# A minibinder against Nosema Nucleolar essential protein 1

The target was Nucleolar essential protein 1 from Nosema.

Target sequence: MTFLTVILKNSEILKKNDAFYKTHRSLKILLTSPLAKTSYLRVILHTSSNVMIELNSKLDIPSDIDEYSEMMEYLSKRMKLKTSDNKILAKVVKSKIEEHLDPNTYKIGLSPEGKQLTIDNSENVSYSVFINVDKEKEMNYEVEYNIRVSDYELGIDHSLFRLVNLFEKAYEIF

Starting binder sequence: NEREKIDEKAFDLYIAIYKEYNKELPGKKKSEYRPSKKIKKLFEEFYKFIKKHKLKYLEEIYEDLKELIF

Modelled complex:
């Protein structure tokens, strides 16, 4: 059961520009987190070239940048990453984002002007958080509201860490 | 620049803590978990780093990690 979906908008997996490295660091935070080890978390990449990739929380993100790049090149060509026992760890999808979200999910963004979030940990409640990886590009998705994760102006890395910890506390995965 | 180097070091430290915690936790409930000396040393290093550079915005992250692990 997935309670939190993080959508990384304007991410980059092939061209080694600034967004590529920010995507890599974002995935390391998300998929190394205790939250990822529980199946409560799902990560979706929506690249600036309009490619969508669904990532299982069990996917191990290589820390070495060349290994990571090779993994993403393989994924882009083969459309899937699987374990040896055929469990899908990542797949490229061609449908609209809404087809992959719980119909009742709260669709939220991050903003310094956003409101403080109190997480409803009821079984029926899920959150979909849209994060813009490349500030030079428009996200082109209308969220329901924004939340604030810090009183300080943070970069994406620190903001994602704060987000994950907020949900780890709320879901009592400790 | 200097801020970017500080943020990269902070990232490395809290990712290292996450990785070590994930090695130590499997098969245990939080109530049964006692952080290792390795995690305690990483916390000490992170705390010293924050104080050396007077990084108030990182104190939130330190407290999040502390609450998570301890």
């Amino acid at each position: 059961m997935t309670f939190l979906t993080v959508i990384l908008k304007n991410s980059e997996i092939l061209k080694k520009n600034d967004a590529f490295y920010k995507t890599h660091r974002s995935l390391k935070i998300l998929l190394t987190s205790p939250l990822a080890k529980t199946s409560y978390l799902r990560v979706i990449l929506h690249t600036s070239s309009n490619v969508m990739i669904e990532l299982n929380s069990k996917l191990d993100i290589p820390s070495d940048i060349d290994e990571y790049s090779e993994m993403m090149e393989y994924l882009s060509k083969r459309m899937k990453l699987k374990t040896s026992d055929n469990k899908i760890l990542a797949k490229v999808v061609k449908s609209k984002i809404e087809e992959h979200l719980d119909p009742n999910t709260y669709k939220i963004g991050l903003s310094p002007e956003g409101k403080q979030l109190t997480i409803d940990n009821s079984e029926n409640v899920s959150y979909s958080v849209f994060i813009n990886v490349d500030k030079e590009k428009e996200m082109n998705y209308e969220v329901e509201y924004n939340i604030r994760v810090s009183d300080y102006e943070l970069g994406i890395d620190h903001s994602l860490f704060r987000l994950v910890n907020l949900f780890e506390k709320a879901y009592e995965i400790f | 620049n200097e801020r970017e180097k500080i943020d990269e070091k902070a990232f490395d430290l809290y990712i290292a803590i996450y990785k070590e915690y994930n090695k130590e936790l499997p098969g245990k409930k939080k109530s049964e978990y006692r952080p290792s000396k390795k995690i305690k040393k990483l916390f000490e290093e992170f705390y010293k780093f924050i104080k050396k550079h007077k990084l108030k915005y990182l104190e939130e992250i330190y407290e999040d990690l502390k609450e998570l692990i301890f």

All structures and binding outcomes described here were computed predictions, not measurements.

## The middle of helix 1

The first mutant changed F to S at position 11, in helix 1 of the binder, where the phenylalanine had rested against target residues R25, K28, I29 and D157. In summary, the prediction was a large improvement, and this became the best design so far. The serine stayed against D157 and formed hydrogen bonds to both R25 and D157. A small hydroxyl group probably suited this largely charged patch better than a bulky, nonpolar ring. Nearby, binder E4 gained a salt bridge with target K22, although it also approached the like charge of target D18.

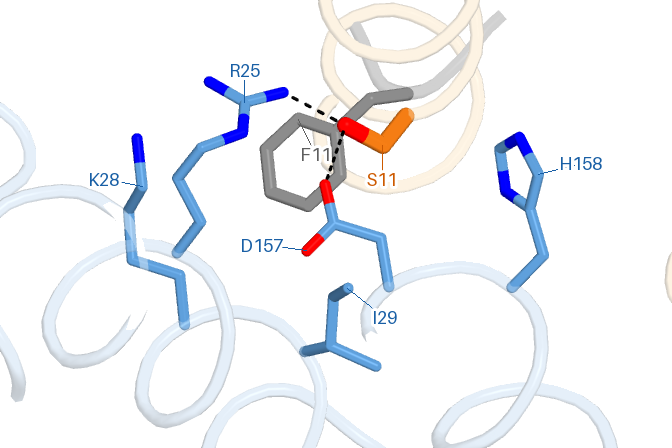
F to S at position 11, with the old side chain in gray, the new one in orange, and target R25, K28, I29, D157 and H158 in blue. Throughout, dashed lines are the polar contacts of just the one model drawn; a bond that most other predictions lack is treated as absent in the text.

One helical turn along, the next mutant added I to V at position 15, whose isoleucine had touched target I29. Upon this substitution, the complex was predicted to form more readily, and the valine was carried forward with S11. It met the same I29 with one carbon fewer. The smaller side chain may have fitted more comfortably, but the contacts did not explain the gain.

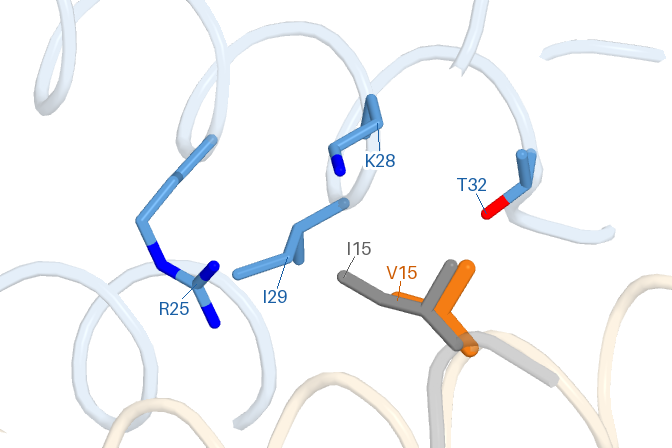
I to V at position 15, beside target R25, K28, I29 and T32.

## Helix 3 and the loop

The substitution I to Y at position 61 replaced a helix 3 residue that had nestled against target H158, F161 and R162. This variant lost much of its predicted affinity and was set aside. It could not be placed reliably on the target, so its contacts were unknown. A long, rigid phenol was plausibly too large for the space that isoleucine had filled.

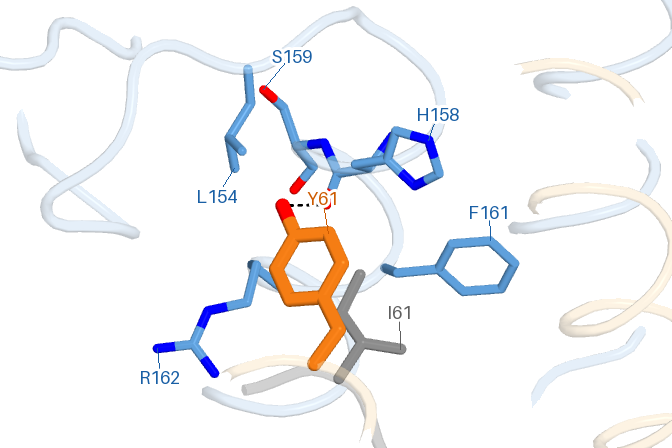
I to Y at position 61, with target L154, H158, S159, F161 and R162.

A double mutant combined K to L at position 30 with E to M at position 60. The lysine, in a binder loop, had lain against target F174, while the glutamate had made a hydrogen bond to target S150 and a salt bridge with target R162. Compared with the best design so far, the pair was predicted to reduce affinity sharply, and neither was kept. Leucine still reached F174 and methionine still touched R162, but the hydrogen bond and salt bridge were gone. Their loss was a likely cause, though the effects of the two substitutions could not be separated.

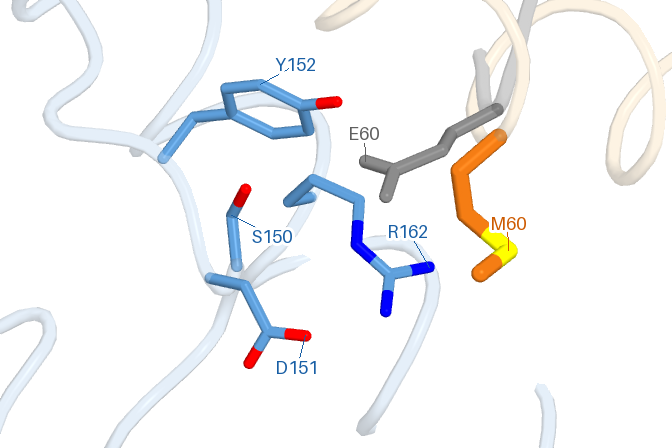
E to M at position 60, with target S150, D151, Y152 and R162.

Next came Y to R at position 57, where the binder's ring had lain across target Y152, L154 and H158. In terms of predicted binding, this made the binder inferior to the best design so far, and the tyrosine stayed. Arginine kept the contacts with Y152 and L154 but not with H158. Its long chain could apparently replace only part of the ring's broad surface.

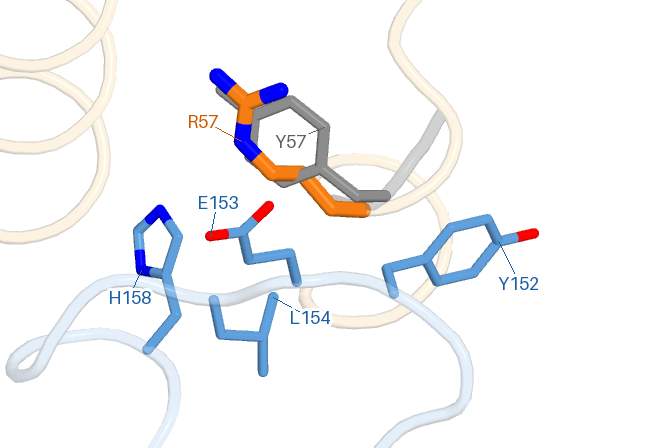
Y to R at position 57, with target Y152, E153, L154 and H158.

## Target H158 and the flanks of the interface

In helix 1, D to L at position 7 replaced an aspartate that had touched target H158 and formed a hydrogen bond with it. In the prediction, this variant looked like a far worse binder than the best design so far, and it was dropped. No dependable bound arrangement emerged. Leucine branches much as aspartate does, but its side chain cannot form hydrogen bonds, which suggested that the histidine needed a polar partner here.

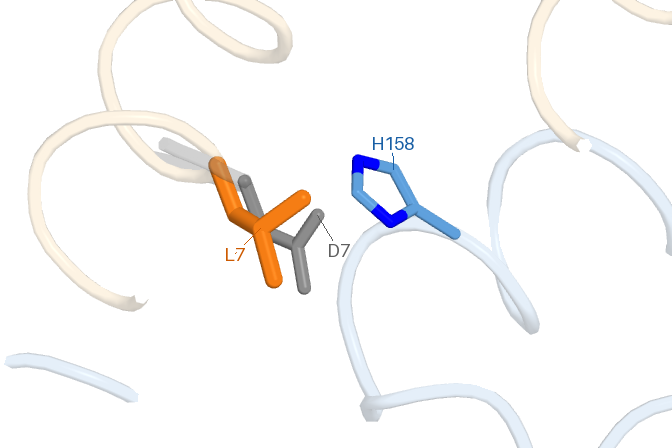
D to L at position 7, beside target H158.

Another mutant changed K to L at position 56, where the binder's lysine had only grazed target Y152. The computed result amounted to a neutral change, and the lysine was retained. Leucine settled more fully against Y152, while binder I61 lost its contact with target R162. Either these effects offset each other or extra nonpolar contact at this spot was worth little.

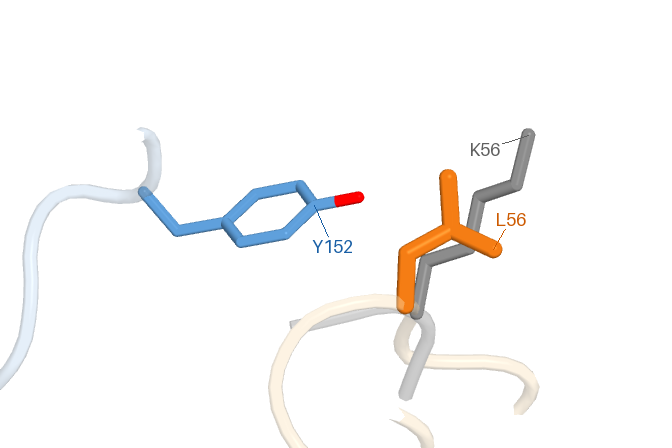
K to L at position 56, beside target Y152.

The substitution K to Y at position 19 removed a lysine that had leaned on target T32 and made a hydrogen bond to target S63. Upon this change, the modelled complex formed less readily, so K19 remained. The tyrosine found no lasting contact with the target, and binder L68 lost touch with target P34. A flexible chain ending in an amine could probably reach S63 in a way that a stiff ring could not.

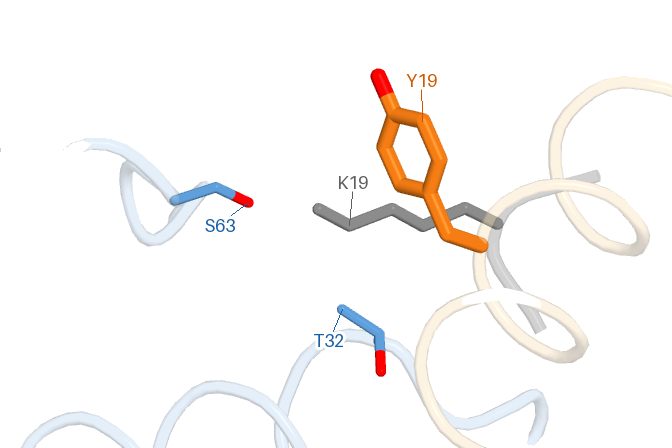
K to Y at position 19, with target T32 and S63.

In helix 3, L to S at position 58 shortened a side chain that had pressed against target H158. The serine variant suffered a large loss of predicted affinity and was discarded. Its position on the target was too uncertain for contacts to be read. Serine presumably left a gap beside the histidine, and as a poorer helix former it may also have loosened the binder itself.

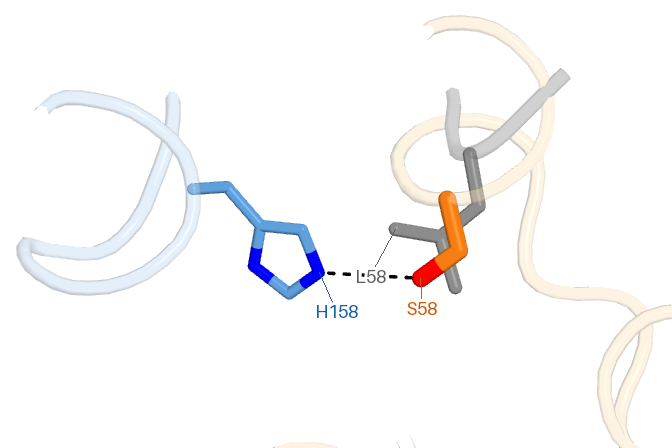
L to S at position 58, beside target H158.

The neighbouring substitution, Y to N at position 57, again removed the ring that had spanned target Y152, L154 and H158. Relative to the best design so far, it was predicted to reduce affinity greatly, and it was not adopted. Asparagine touched only Y152, and farther away binder K19 lost its hold on target T32 and S63. Tyrosine, arginine and asparagine covered progressively less of this patch and fared progressively worse, suggesting that coverage was what mattered.

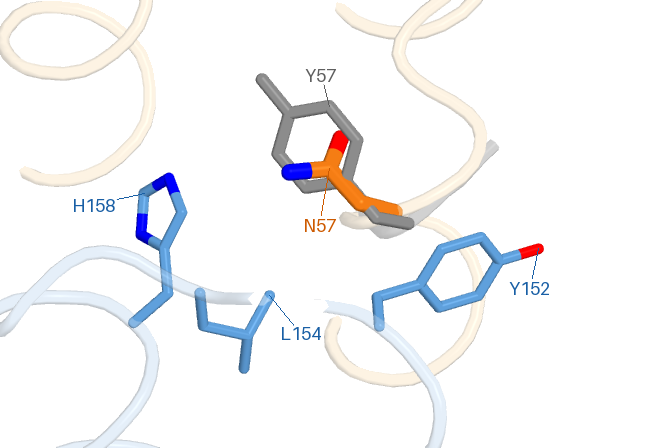
Y to N at position 57, with target Y152, L154 and H158.

With D to N at position 7, the aspartate that had bonded to target H158 became its uncharged amide. For binding the target, the prediction placed this mutant below the best design so far, and D7 was kept. Asparagine preserved both the contact and the hydrogen bond with H158, so the local contacts did not account for the decline. Taken with the larger penalty for leucine, the result suggested that hydrogen bonding helped and that a charged carboxylate was the stronger partner.

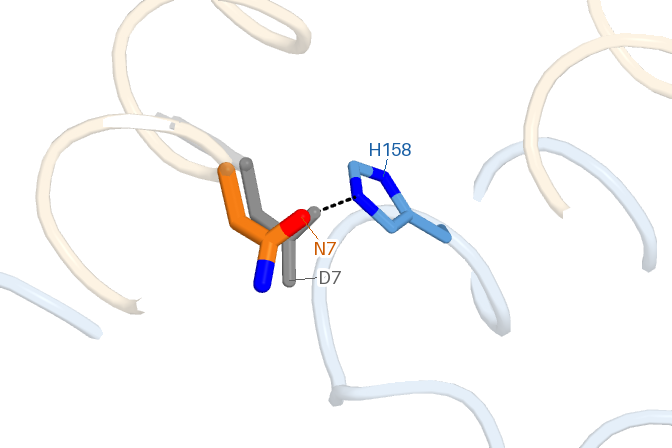
D to N at position 7, beside target H158.

## The surfaces around target R162, P34 and F174

The substitution E to R at position 60 reversed the charge of the binder residue that had bonded to target S150 and paired with target R162. As modelled, the variant looked like a worse binder than the best design so far and was set aside. Both polar links disappeared, and the new arginine sat close to the positive charge of R162. The lost links, also missing with methionine, probably contributed, perhaps along with repulsion.

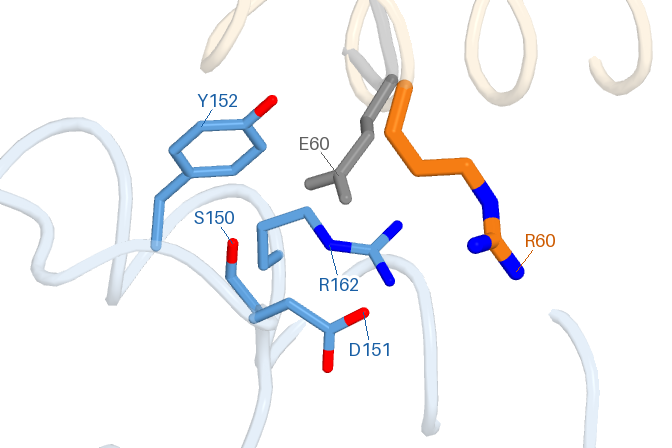
E to R at position 60, with target S150, D151, Y152 and R162.

A double mutant in helix 1 carried Y to L at position 18 and L to S at position 25. The tyrosine had contacted target T32, S33, P34 and F161, whereas the leucine at position 25 had merely brushed target F174. The predicted verdict was an improvement, and both substitutions joined S11 and V15 in the best design so far. Binder L18 touched only P34, and S25 had no persistent target contact. Since contacts were lost, they offered no explanation for the gain. Leucine at position 18 might have eased crowding or favored the helix, but neither substitution was tried alone, so neither could be credited.

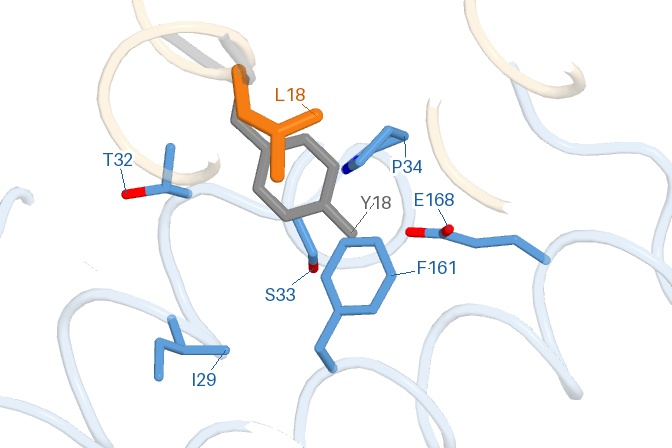
Y to L at position 18, with target I29, T32, S33, P34, F161 and E168.

On this new background, E to H at position 60 replaced the glutamate, which had rested on target Y152 as well as bonding to target S150 and R162. Upon this substitution, the complex was expected to form far less readily, and the glutamate stayed. Histidine kept only a contact with R162. The binder shifted on the target, and its D7 and Y14 lost their hydrogen bonds to target H158. Every replacement at position 60 had forfeited the links to S150 and R162, the likeliest common cause. Charge alone did not explain why histidine cost more than arginine, and the two were tried in different backgrounds.

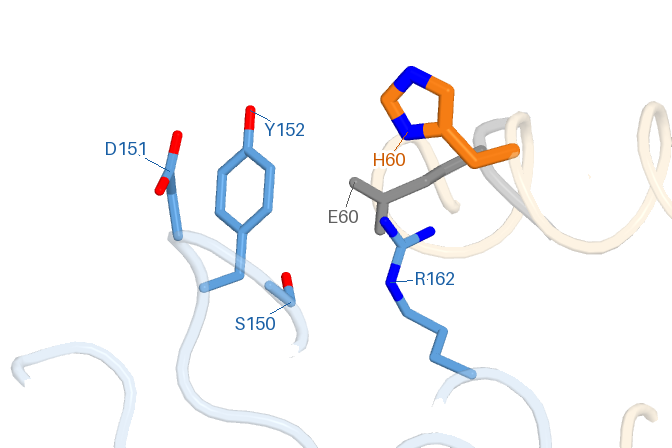
E to H at position 60, with target S150, D151, Y152 and R162.

In the binder's loop, K to E at position 30 reversed the charge of the side chain that had lain against target F174. This variant lost a great deal of computed affinity and was not kept. The glutamate made no stable contact, the binder moved, and its Y21 also parted from F174, while its E60 lost target S150 and Y152. Lysine and leucine had both offered F174 a hydrocarbon surface, which the shorter, acidic glutamate probably supplied less well.

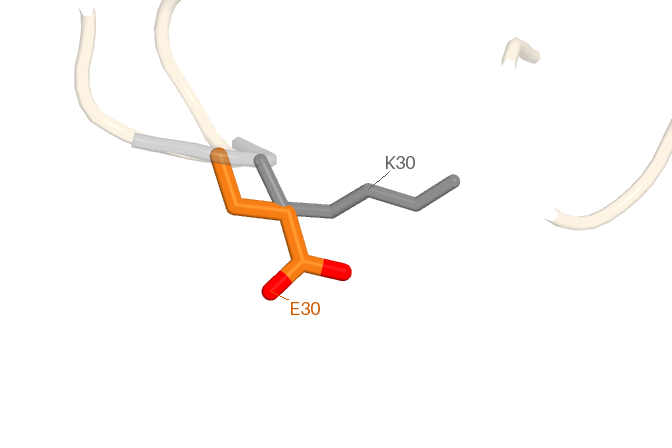
K to E at position 30, with the old binder laid onto the new pose and no target residue near enough to be drawn.

## Beside target I29 and Y152

Another double mutant joined V to D at position 15 with K to W at position 56. The valine had touched target I29 and T32, and the lysine target Y152. In terms of predicted binding, the pair left the binder far inferior to the best design so far, and both were rejected. No trustworthy placement on the target was found. Putting a carboxylate against the nonpolar I29 was a plausible cause, although the bulky tryptophan could have contributed.

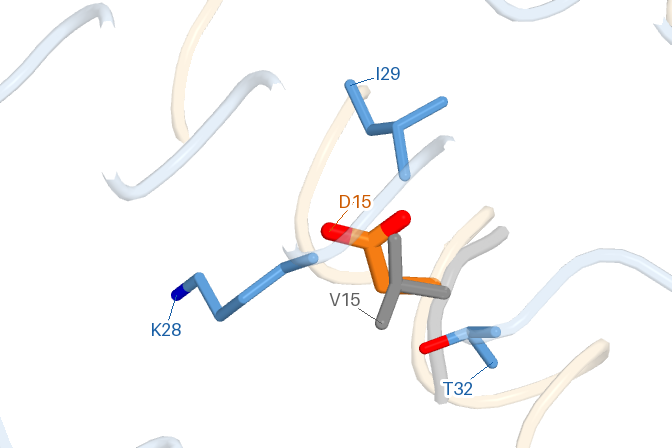
V to D at position 15, with the variant laid onto the earlier design's pose beside target K28, I29 and T32.

The substitution K to D at position 56 changed only the lysine that had rested on target Y152. Predicted binding was on par with the best design so far, which therefore stood. Aspartate scarcely reached Y152, and binder R3 lost a hydrogen bond to the backbone of target E153. With lysine, leucine and aspartate faring alike, neither charge nor close contact seemed important at this position.

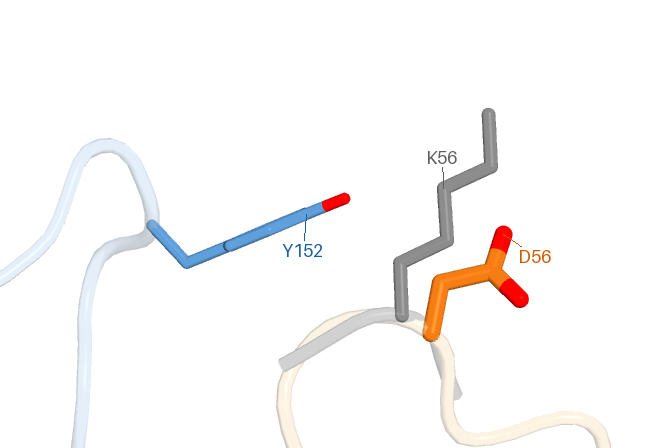
K to D at position 56, beside target Y152.

## The interface as a whole

The best design overall carried F to S at position 11, I to V at position 15, Y to L at position 18 and L to S at position 25. It was predicted to bind far better than the starting design, and its interface was modelled with confidence.

Final binder sequence: NEREKIDEKASDLYVAILKEYNKESPGKKKSEYRPSKKIKKLFEEFYKFIKKHKLKYLEEIYEDLKELIF

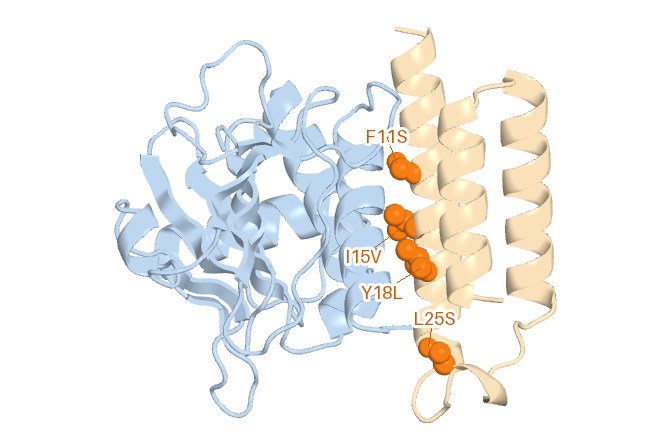
The whole final complex, with the target in pale blue, the binder in pale orange and the side chains that differ from the start as orange spheres.

The predictions favored a binder whose helices 1 and 3 gathered around target H158, F161 and R162. On the binder, this meant aspartate at position 7 for H158, glutamate at 60 for target S150 and R162, a broad aromatic ring at 57, and aliphatic side chains at 58 and 61. Binder Y14 and D64 also engaged this region, but were never varied.

Elsewhere, they favored a small hydrogen-bonding residue at binder position 11 for target R25 and D157, a small nonpolar one at 15 for target I29, and lysines at 19 and 30 to reach target S63 and F174. Binder L18 and S25 were supported only as a pair, and position 56 was tolerant. The changes to avoid, by these predictions, were removing the acid at 7 or 60, placing an aromatic ring at 11, 19 or 61, shrinking 57 or 58 to a small polar residue, and introducing an acid at 30 or, less certainly, at 15.